Mutating a minibinder against an AHSA1-like N-terminal domain

The target is an Activator of Hsp90 ATPase AHSA1-like N-terminal domain-containing protein from Dinophyceae.

Target sequence: MAWDEKNRDEWAKRFLEQTFKDAVIPLEGTEGAKMSFFRVEVRGDCALAVKAGKPQPIFELKLELDWKVEQPIERGKSILEAKGQIQVTDFSSEDSSEPQMKLVCDNQMPPGATPAFKDLMDKLNGAVKSHGKGEVARILAEDFVVELKKQV

Starting binder: MEERNLFPVEVYVRDEDDDGEEDPELLARARLTEEDFERILDRFPKIIISFAQSGDGPALRITISDSEADEFQRFIRAFQEEHRRRLRQ

This is the structural model for those sequences.
Amino acid sequence: MAWDEKNRDEWAKRFLEQTFKDAVIPLEGTEGAKMSFFRVEVRGDCALAVKAGKPQPIFELKLELDWKVEQPIERGKSILEAKGQIQVTDFSSEDSSEPQMKLVCDNQMPPGATPAFKDLMDKLNGAVKSHGKGEVARILAEDFVVELKKQV
Amino acid sequence: MEERNLFPVEVYVRDEDDDGEEDPELLARARLTEEDFERILDRFPKIIISFAQSGDGPALRITISDSEADEFQRFIRAFQEEHRRRLRQ
Repeated sequence: MAWDEKNRDEWAKRFLEQTFKDAVIPLEGTEGAKMSFFRVEVRGDCALAVKAGKPQPIFELKLELDWKVEQPIERGKSILEAKGQIQVTDFSSEDSSEPQMKLVCDNQMPPGATPAFKDLMDKLNGAVKSHGKGEVARILAEDFVVELKKQV
Repeated sequence: MEERNLFPVEVYVRDEDDDGEEDPELLARARLTEEDFERILDRFPKIIISFAQSGDGPALRITISDSEADEFQRFIRAFQEEHRRRLRQ
């Protein structure tokens, strides 16, 4: 039985870089906060094999996603901005539904900061942890895998 | 009450045409009350507020366009004069 395996490294890199660079994720549980990505790095190997007429993804990938969140504050066009990184440390075809991810936040409140902004920042951090991280996982586990299977 | 509620602020300037490619330039450091900050929000309708670690610990950051930098500095100096007047009895 012969395996027919095609390299898809460059496709995977370009697809993931473009997908996250174009992504705008409205964060649930916030008052109009949106998450976007300003730096995307993809490393690893990606291939597609065909076995019994069915596409079989074969990949092991790592990503670094530099994100920002922008929350309108209802004062003109002023915004509250938060930044951080999602590190996808293990995303493999054997466990594609469960990418391993680590959230890194750079935002720290100064002592004596106003209570209103403290509450707002806590809400943003929570929304990134719960919904933002979940959307990254969904893009990887669902959108990427579906599109890779089309690259026969 | 206001003296007890001062918090550290760093003000940065960014070119209006810059989409974040260059580091913003530090314009000023100040300590502000919540009332001072509300007046800033009312007067300058397009600022970016963030929180970050600076050399002296965490700070509230305000990023403004370079076109507003001179006016913003005059506004901050007015707070200092106001605070000085309040200390005189």

All structures and binding changes here are computed, and none has been confirmed by measurement.

The P8V/P45N mutant should bind less avidly than the starting design, our first incumbent. The binder's Pro8 rests on the target's Pro110, and its loop residue Pro45 makes backbone hydrogen bonds to target Lys77 and Ser78. Val8 has no stable contact and Asn45 only grazes the target, perhaps because the loop misses proline's rigidity.

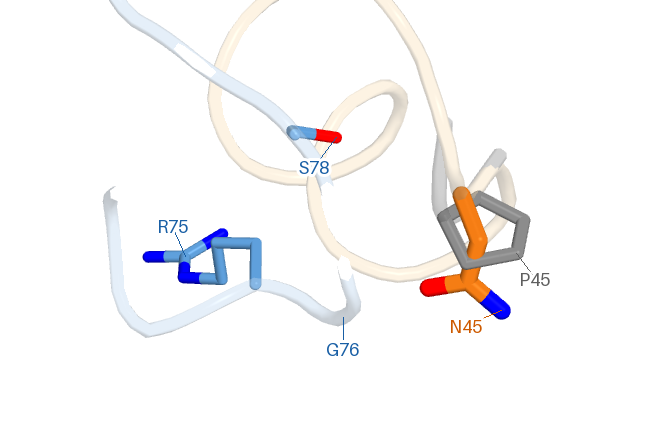
P45N near target Arg75, Gly76 and Ser78, with the old side chain gray, the new one orange and target residues blue. Only one of the repeated predictions is pictured each time, with dashes for its possible hydrogen bonds; only those that persist from model to model count as bonds in the text.

Bearing F7L, L41I, P45G and I49Q, the binder is predicted to bind far less strongly. No reliable pose emerges. One suspect is Gln49, which puts a polar amide where isoleucine meets the target's hydrophobic Leu80 and Phe117.

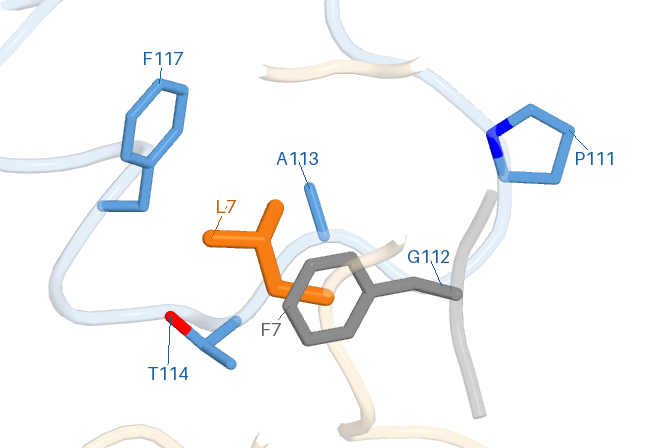
F7L beside target Pro111, Gly112, Ala113 and Phe117.

F7M with I49L is worth a look, because it hardly moves predicted binding. Met7 lies against target Pro110, Gly112 and Ala113, a loop that Phe7 only brushes. Leu49 keeps the strand's backbone bonds to target Ile79 and Glu81 while trading Phe117 for Ile73. The extra packing brings no net gain, so the incumbent stays.

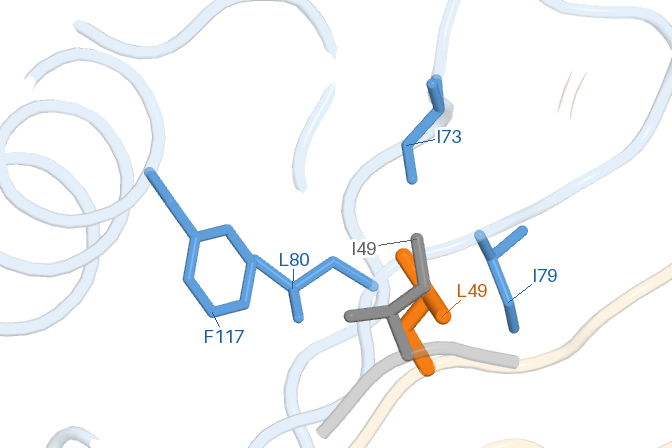
I49L among target Ile73, Ile79, Leu80 and Phe117.

Next come E38N and L60F, and the computed outcome is a decline. Neutral Asn38, on the binder's first helix, loses glutamate's salt bridge to target Arg75. Phe60 reaches target Met109, Pro110 and Ala113, but binder Ile49 lets go of Phe117, so the larger ring may be rearranging packing more than adding to it.

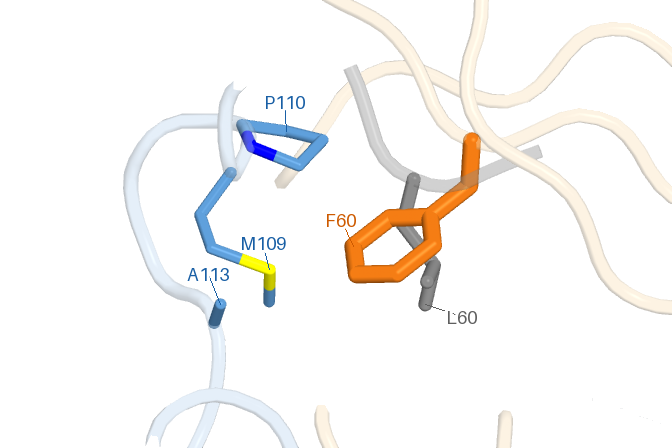
L60F beside target Met109, Pro110 and Ala113.

L41Q with I49W likely disfavors complex formation heavily, and no dependable pose is found. Gln41 makes a greasy contact with target Arg75 polar, while tryptophan may be too bulky for the space by target Leu80 and Phe117.

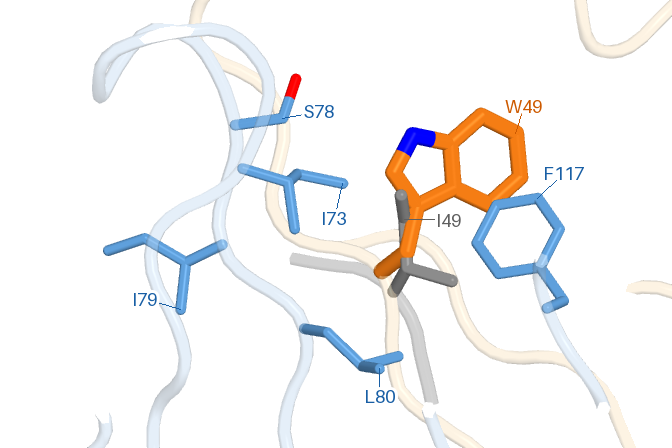
I49W among target Ile73, Leu80 and Phe117.

If F37D, E38D, F44N and A52K are applied, predicted binding goes down sharply. The complex cannot be placed with confidence. Plausibly Asp37 is a poor substitute for the ring against target Phe117, and the shorter Asp38 struggles to reach target Arg75.

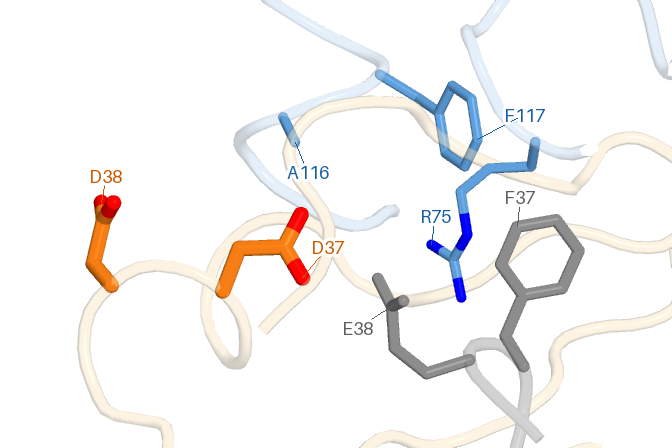
E38D and F37D, overlaid on the earlier design's pose, near target Arg75, Ala116 and Phe117.

The F7Y/P58S mutant should bind less avidly than the incumbent. Tyr7 settles against target Gly112, Ala113 and Thr114. However, Pro58 on the binder's fourth strand covers target Gln108, Met109 and Pro110, and Ser58 retains only Pro110. That lost nonpolar surface may outweigh the tyrosine's gain.

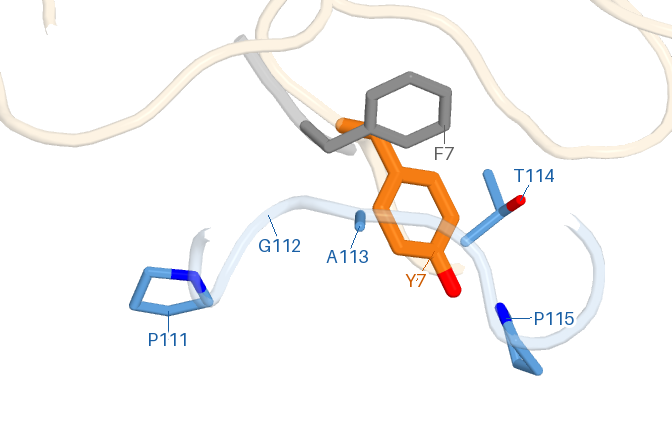
F7Y along the target loop from Pro111 to Pro115.

With P8A and P45M, the modelled binder binds less strongly. Met45 preserves the backbone bonds to target Lys77 and Ser78, so those do not require proline. Ala8 only skims target Pro110, and binder Phe51 loses that residue too, although Leu60 picks it up. Both mutants lacking Pro8 fare worse, but both also replace Pro45, so the blame cannot be divided.

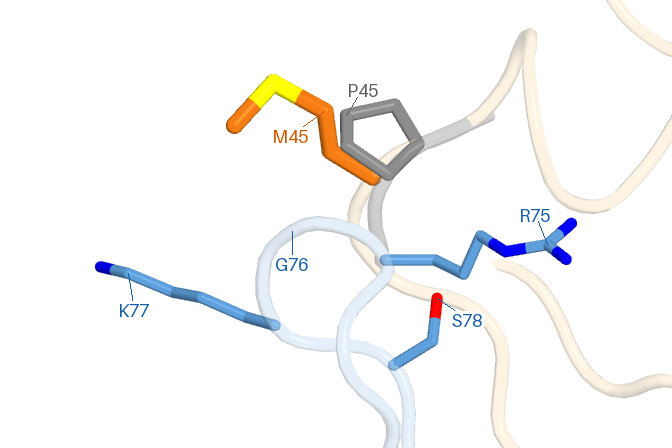
P45M beside target Arg75, Gly76, Lys77 and Ser78.

E38Q with L60F deserves attention, because it severely impairs predicted binding. Phe60 meets target Pro110, Ala113 and Phe117, but binder residues 38, 41 and 42 all leave Arg75, and Asp42 ends up near the like-charged target Glu74. Only Gln versus Asn at 38 separates this from the earlier L60F mutant, and that repulsion may explain the steeper drop.

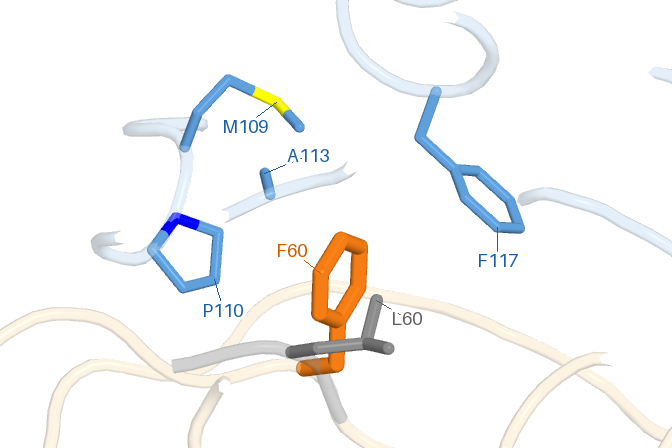
L60F against target Met109, Pro110, Ala113 and Phe117.

The next mutations are F7M and F51P, and the computed result is an improvement, making this the new incumbent. Met7 again lines the target's Pro110 loop. Pro51, on the pairing strand, gives up phenylalanine's contacts with target Leu80, Met109 and Pro110, keeps Met121 and adds Asn107, while binder Leu60 closes on Pro110. Since F7M's earlier pairing was neutral, proline is a tempting explanation, but neither mutation is tested alone.

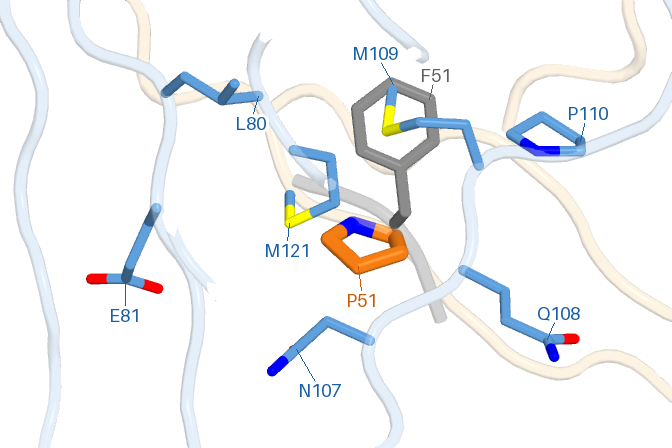
F51P among target Leu80, Asn107, Met109, Pro110 and Met121.

P45E, S50K, P58A and L60A together likely disfavor the complex strongly. The pose shifts. Glu45 touches target Lys77 without the old backbone bonds, and both alanines withdraw from Pro110, suggesting they are too small to cover it. Lys50 lies against target Glu81 but forms no salt bridge.

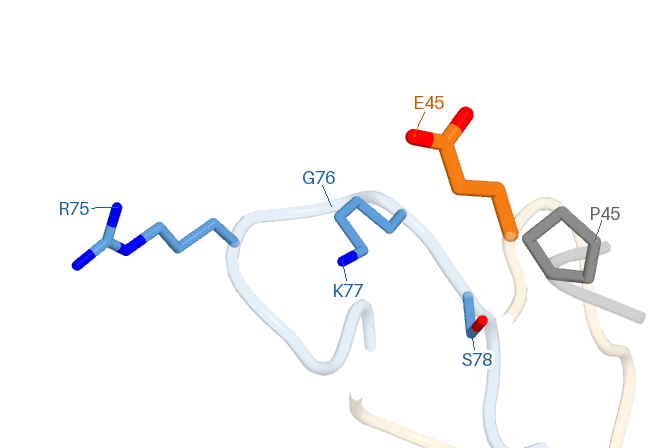
P45E next to target Arg75, Gly76, Lys77 and Ser78.

Apply L6M, E38Q, L41F and K46D, and binding is expected to go down. Phe41 spreads over target Ile73, Glu74, Ser78 and Phe117, and Asp46 bonds to the backbone of Lys77. Yet both salt bridges to target Arg75 vanish and binder Phe37 loses Phe117, which probably costs more than the new contacts return.

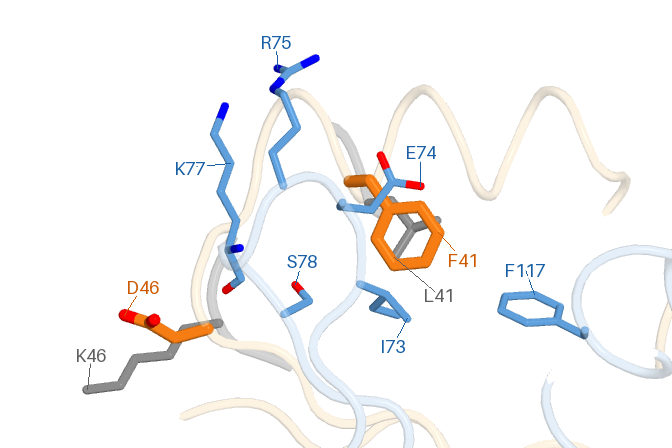
L41F and K46D near target Ile73, Glu74, Arg75, Lys77, Ser78 and Phe117.

The K46G/I49L/A59V/Q73M mutant should bind more avidly than the incumbent, and it takes over with all four mutations. Gly46 exchanges lysine's contact with target Lys77, an awkward pairing of positive residues, for a backbone hydrogen bond to Ser78. Binder Ser50 also gains a hydrogen bond to target Glu81. Leu49 keeps isoleucine's partners, Val59 remains marginal, and Met73 makes no lasting contact. Better pairing along the strand is a reasonable reading, though no mutation earns the credit alone.

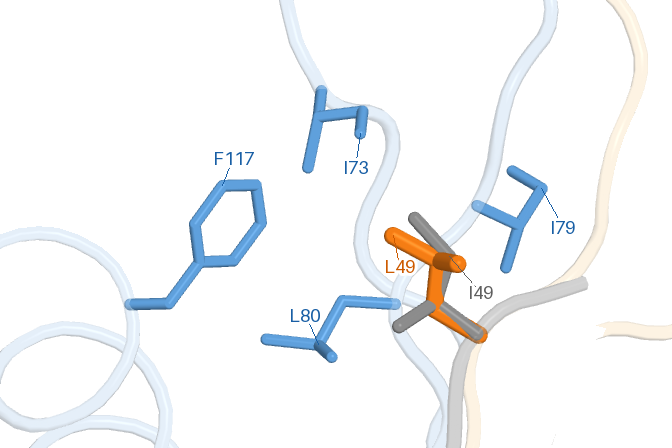
I49L with target Ile73, Ile79, Leu80 and Phe117.

Carrying P8E, E38R, I48V and L49A, the binder is predicted to bind less strongly. Ala49 keeps the backbone bonds but is too short for target Leu80 and Phe117. Arg38 brings a positive charge toward target Arg75, and both salt bridges disappear. Glu8 loosens on target Pro110, while Val48 still meets Glu81 and adds Ile79.

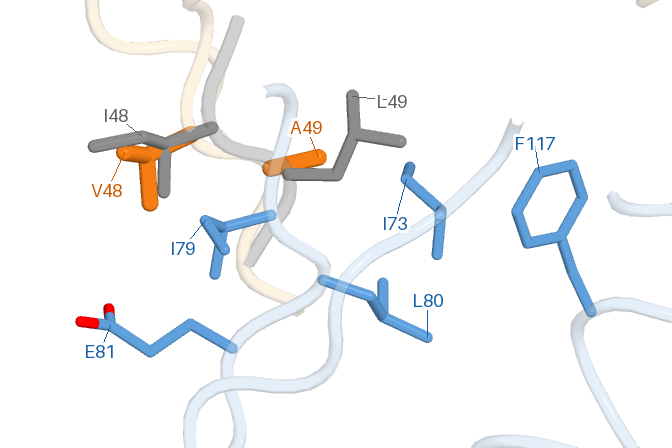
L49A and I48V beside target Ile73, Ile79, Leu80, Glu81 and Phe117.

E34K, E38K, I47V and L60F are worth examining, because together they greatly weaken modelled binding. Lys34 still touches target Thr114 and Phe60 packs broadly. But Lys38 finds no partner, binder Asp42 swaps target Arg75 for an unfavorable approach to Glu74, and Val47 drops the bond to Ser78. Every Phe60 mutant also lacks Glu38, so the ring's own effect remains unknown.

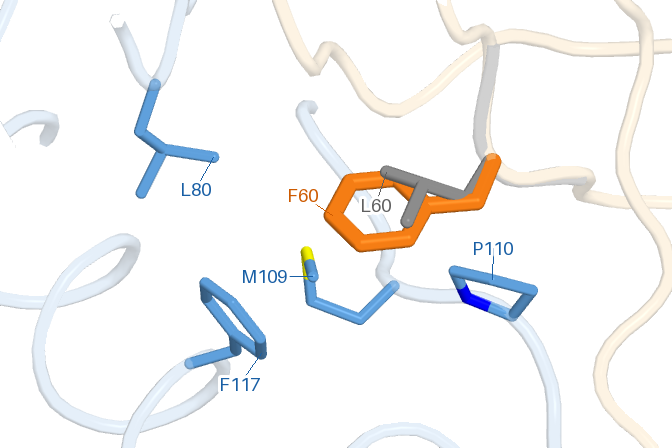
L60F among target Leu80, Met109, Pro110 and Phe117.

Now I47D and V59F are made, and the predicted outcome is a steep decline. There is no trustworthy pose. Ile47 bonds through its backbone to target Ser78 and Ile79, and aspartate, a poor strand former, may unsettle that pairing. Bulky Phe59 could also contribute.

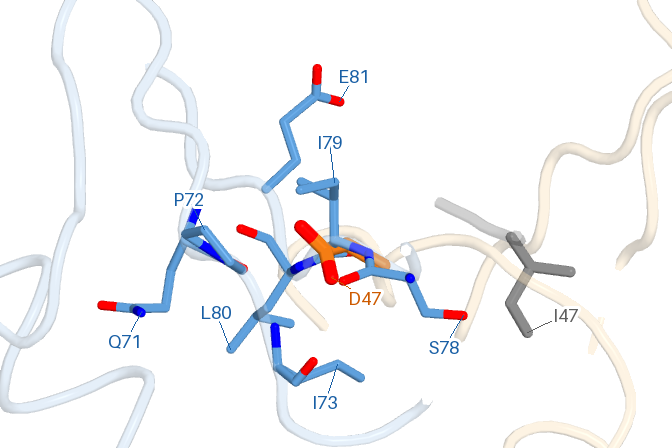
I47D, overlaid on the earlier design's pose, near target Ile73, Ser78, Ile79 and Leu80.

L41Y with I47T likely works heavily against complex formation. Thr47 still bonds to target Ser78 and Ile79, but Tyr41 abandons Arg75 and Phe117 for Ile73, Glu74 and Ser78. Both Arg75 salt bridges go, as does binder Phe37's hold on Phe117, even though Asp42 finds target Lys77. As with Phe41, an aromatic ring here may dislodge the helix's contacts.

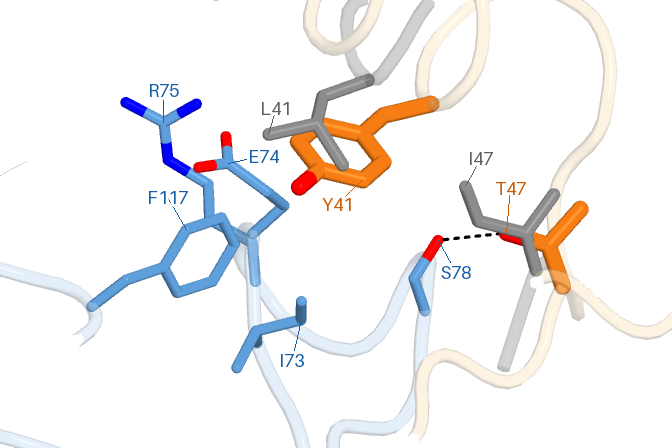
L41Y and I47T near target Ile73, Glu74, Arg75, Ser78 and Phe117.

If L6F, P45D, I47L and L49I are applied, computed binding stays about flat, and the incumbent is kept. Phe6 remains peripheral, and Leu47 and Ile49 preserve the strand pairing, though Ile49 misses target Phe117. Both Arg75 salt bridges are lost, but Asp45 forms one with target Lys77, which also gains backbone hydrogen bonds and may make up the difference.

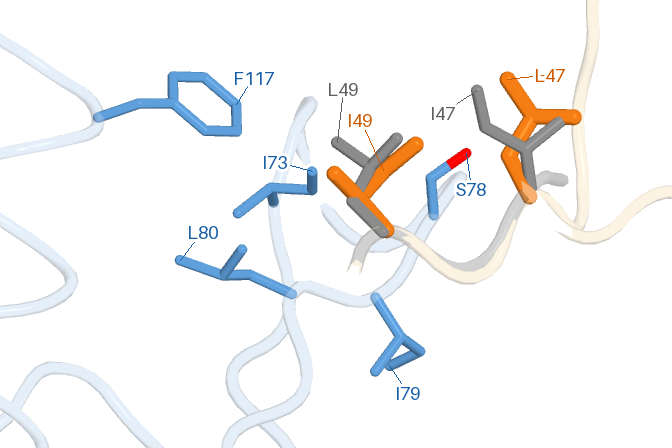
L49I and I47L beside target Ile73, Ser78, Ile79, Leu80 and Phe117.

The best design overall carries F7M, K46G, I49L, F51P, A59V and Q73M. It is predicted to bind far better than the start, with a confidently modelled interface.

Final binder: MEERNLMPVEVYVRDEDDDGEEDPELLARARLTEEDFERILDRFPGIILSPAQSGDGPVLRITISDSEADEFMRFIRAFQEEHRRRLRQ

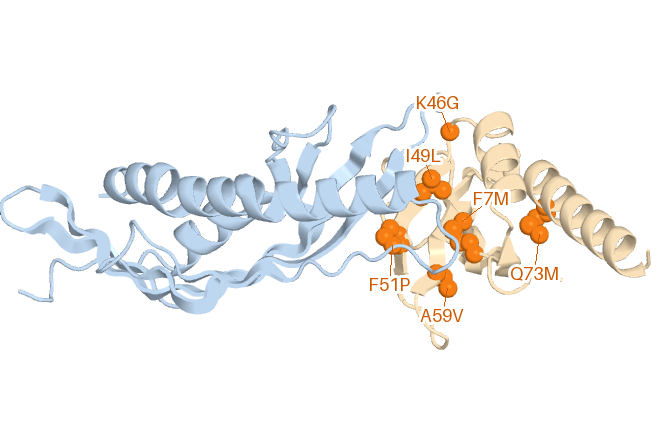
The final complex, with the target pale blue, the binder pale orange and side chains that differ from the start as orange spheres.

The predictions favor a binder whose residues 45 to 49 pair through the backbone with target Lys77 to Glu81. That stretch does well with Gly46, Ser50 and Pro51, and with leucine or isoleucine at 47 and 49, the latter facing target Leu80 and Phe117. On the helix, they favor Phe37 and Leu41 against target Phe117, with acidic Glu38 and Asp42 at Arg75. The only mutant to lose both bridges without a predicted penalty gains one from Asp45 to target Lys77. Around target Pro110, they favor the nonpolar cover of binder Met7, Pro8, Pro58 and Leu60.

Judging from mutants with several changes each, the things to avoid are polar residues at 37 and 47, neutral or positive ones at 38, aromatic or polar ones at 41, anything tiny, polar or very bulky at 49, and trimming the side chains that cover target Pro110.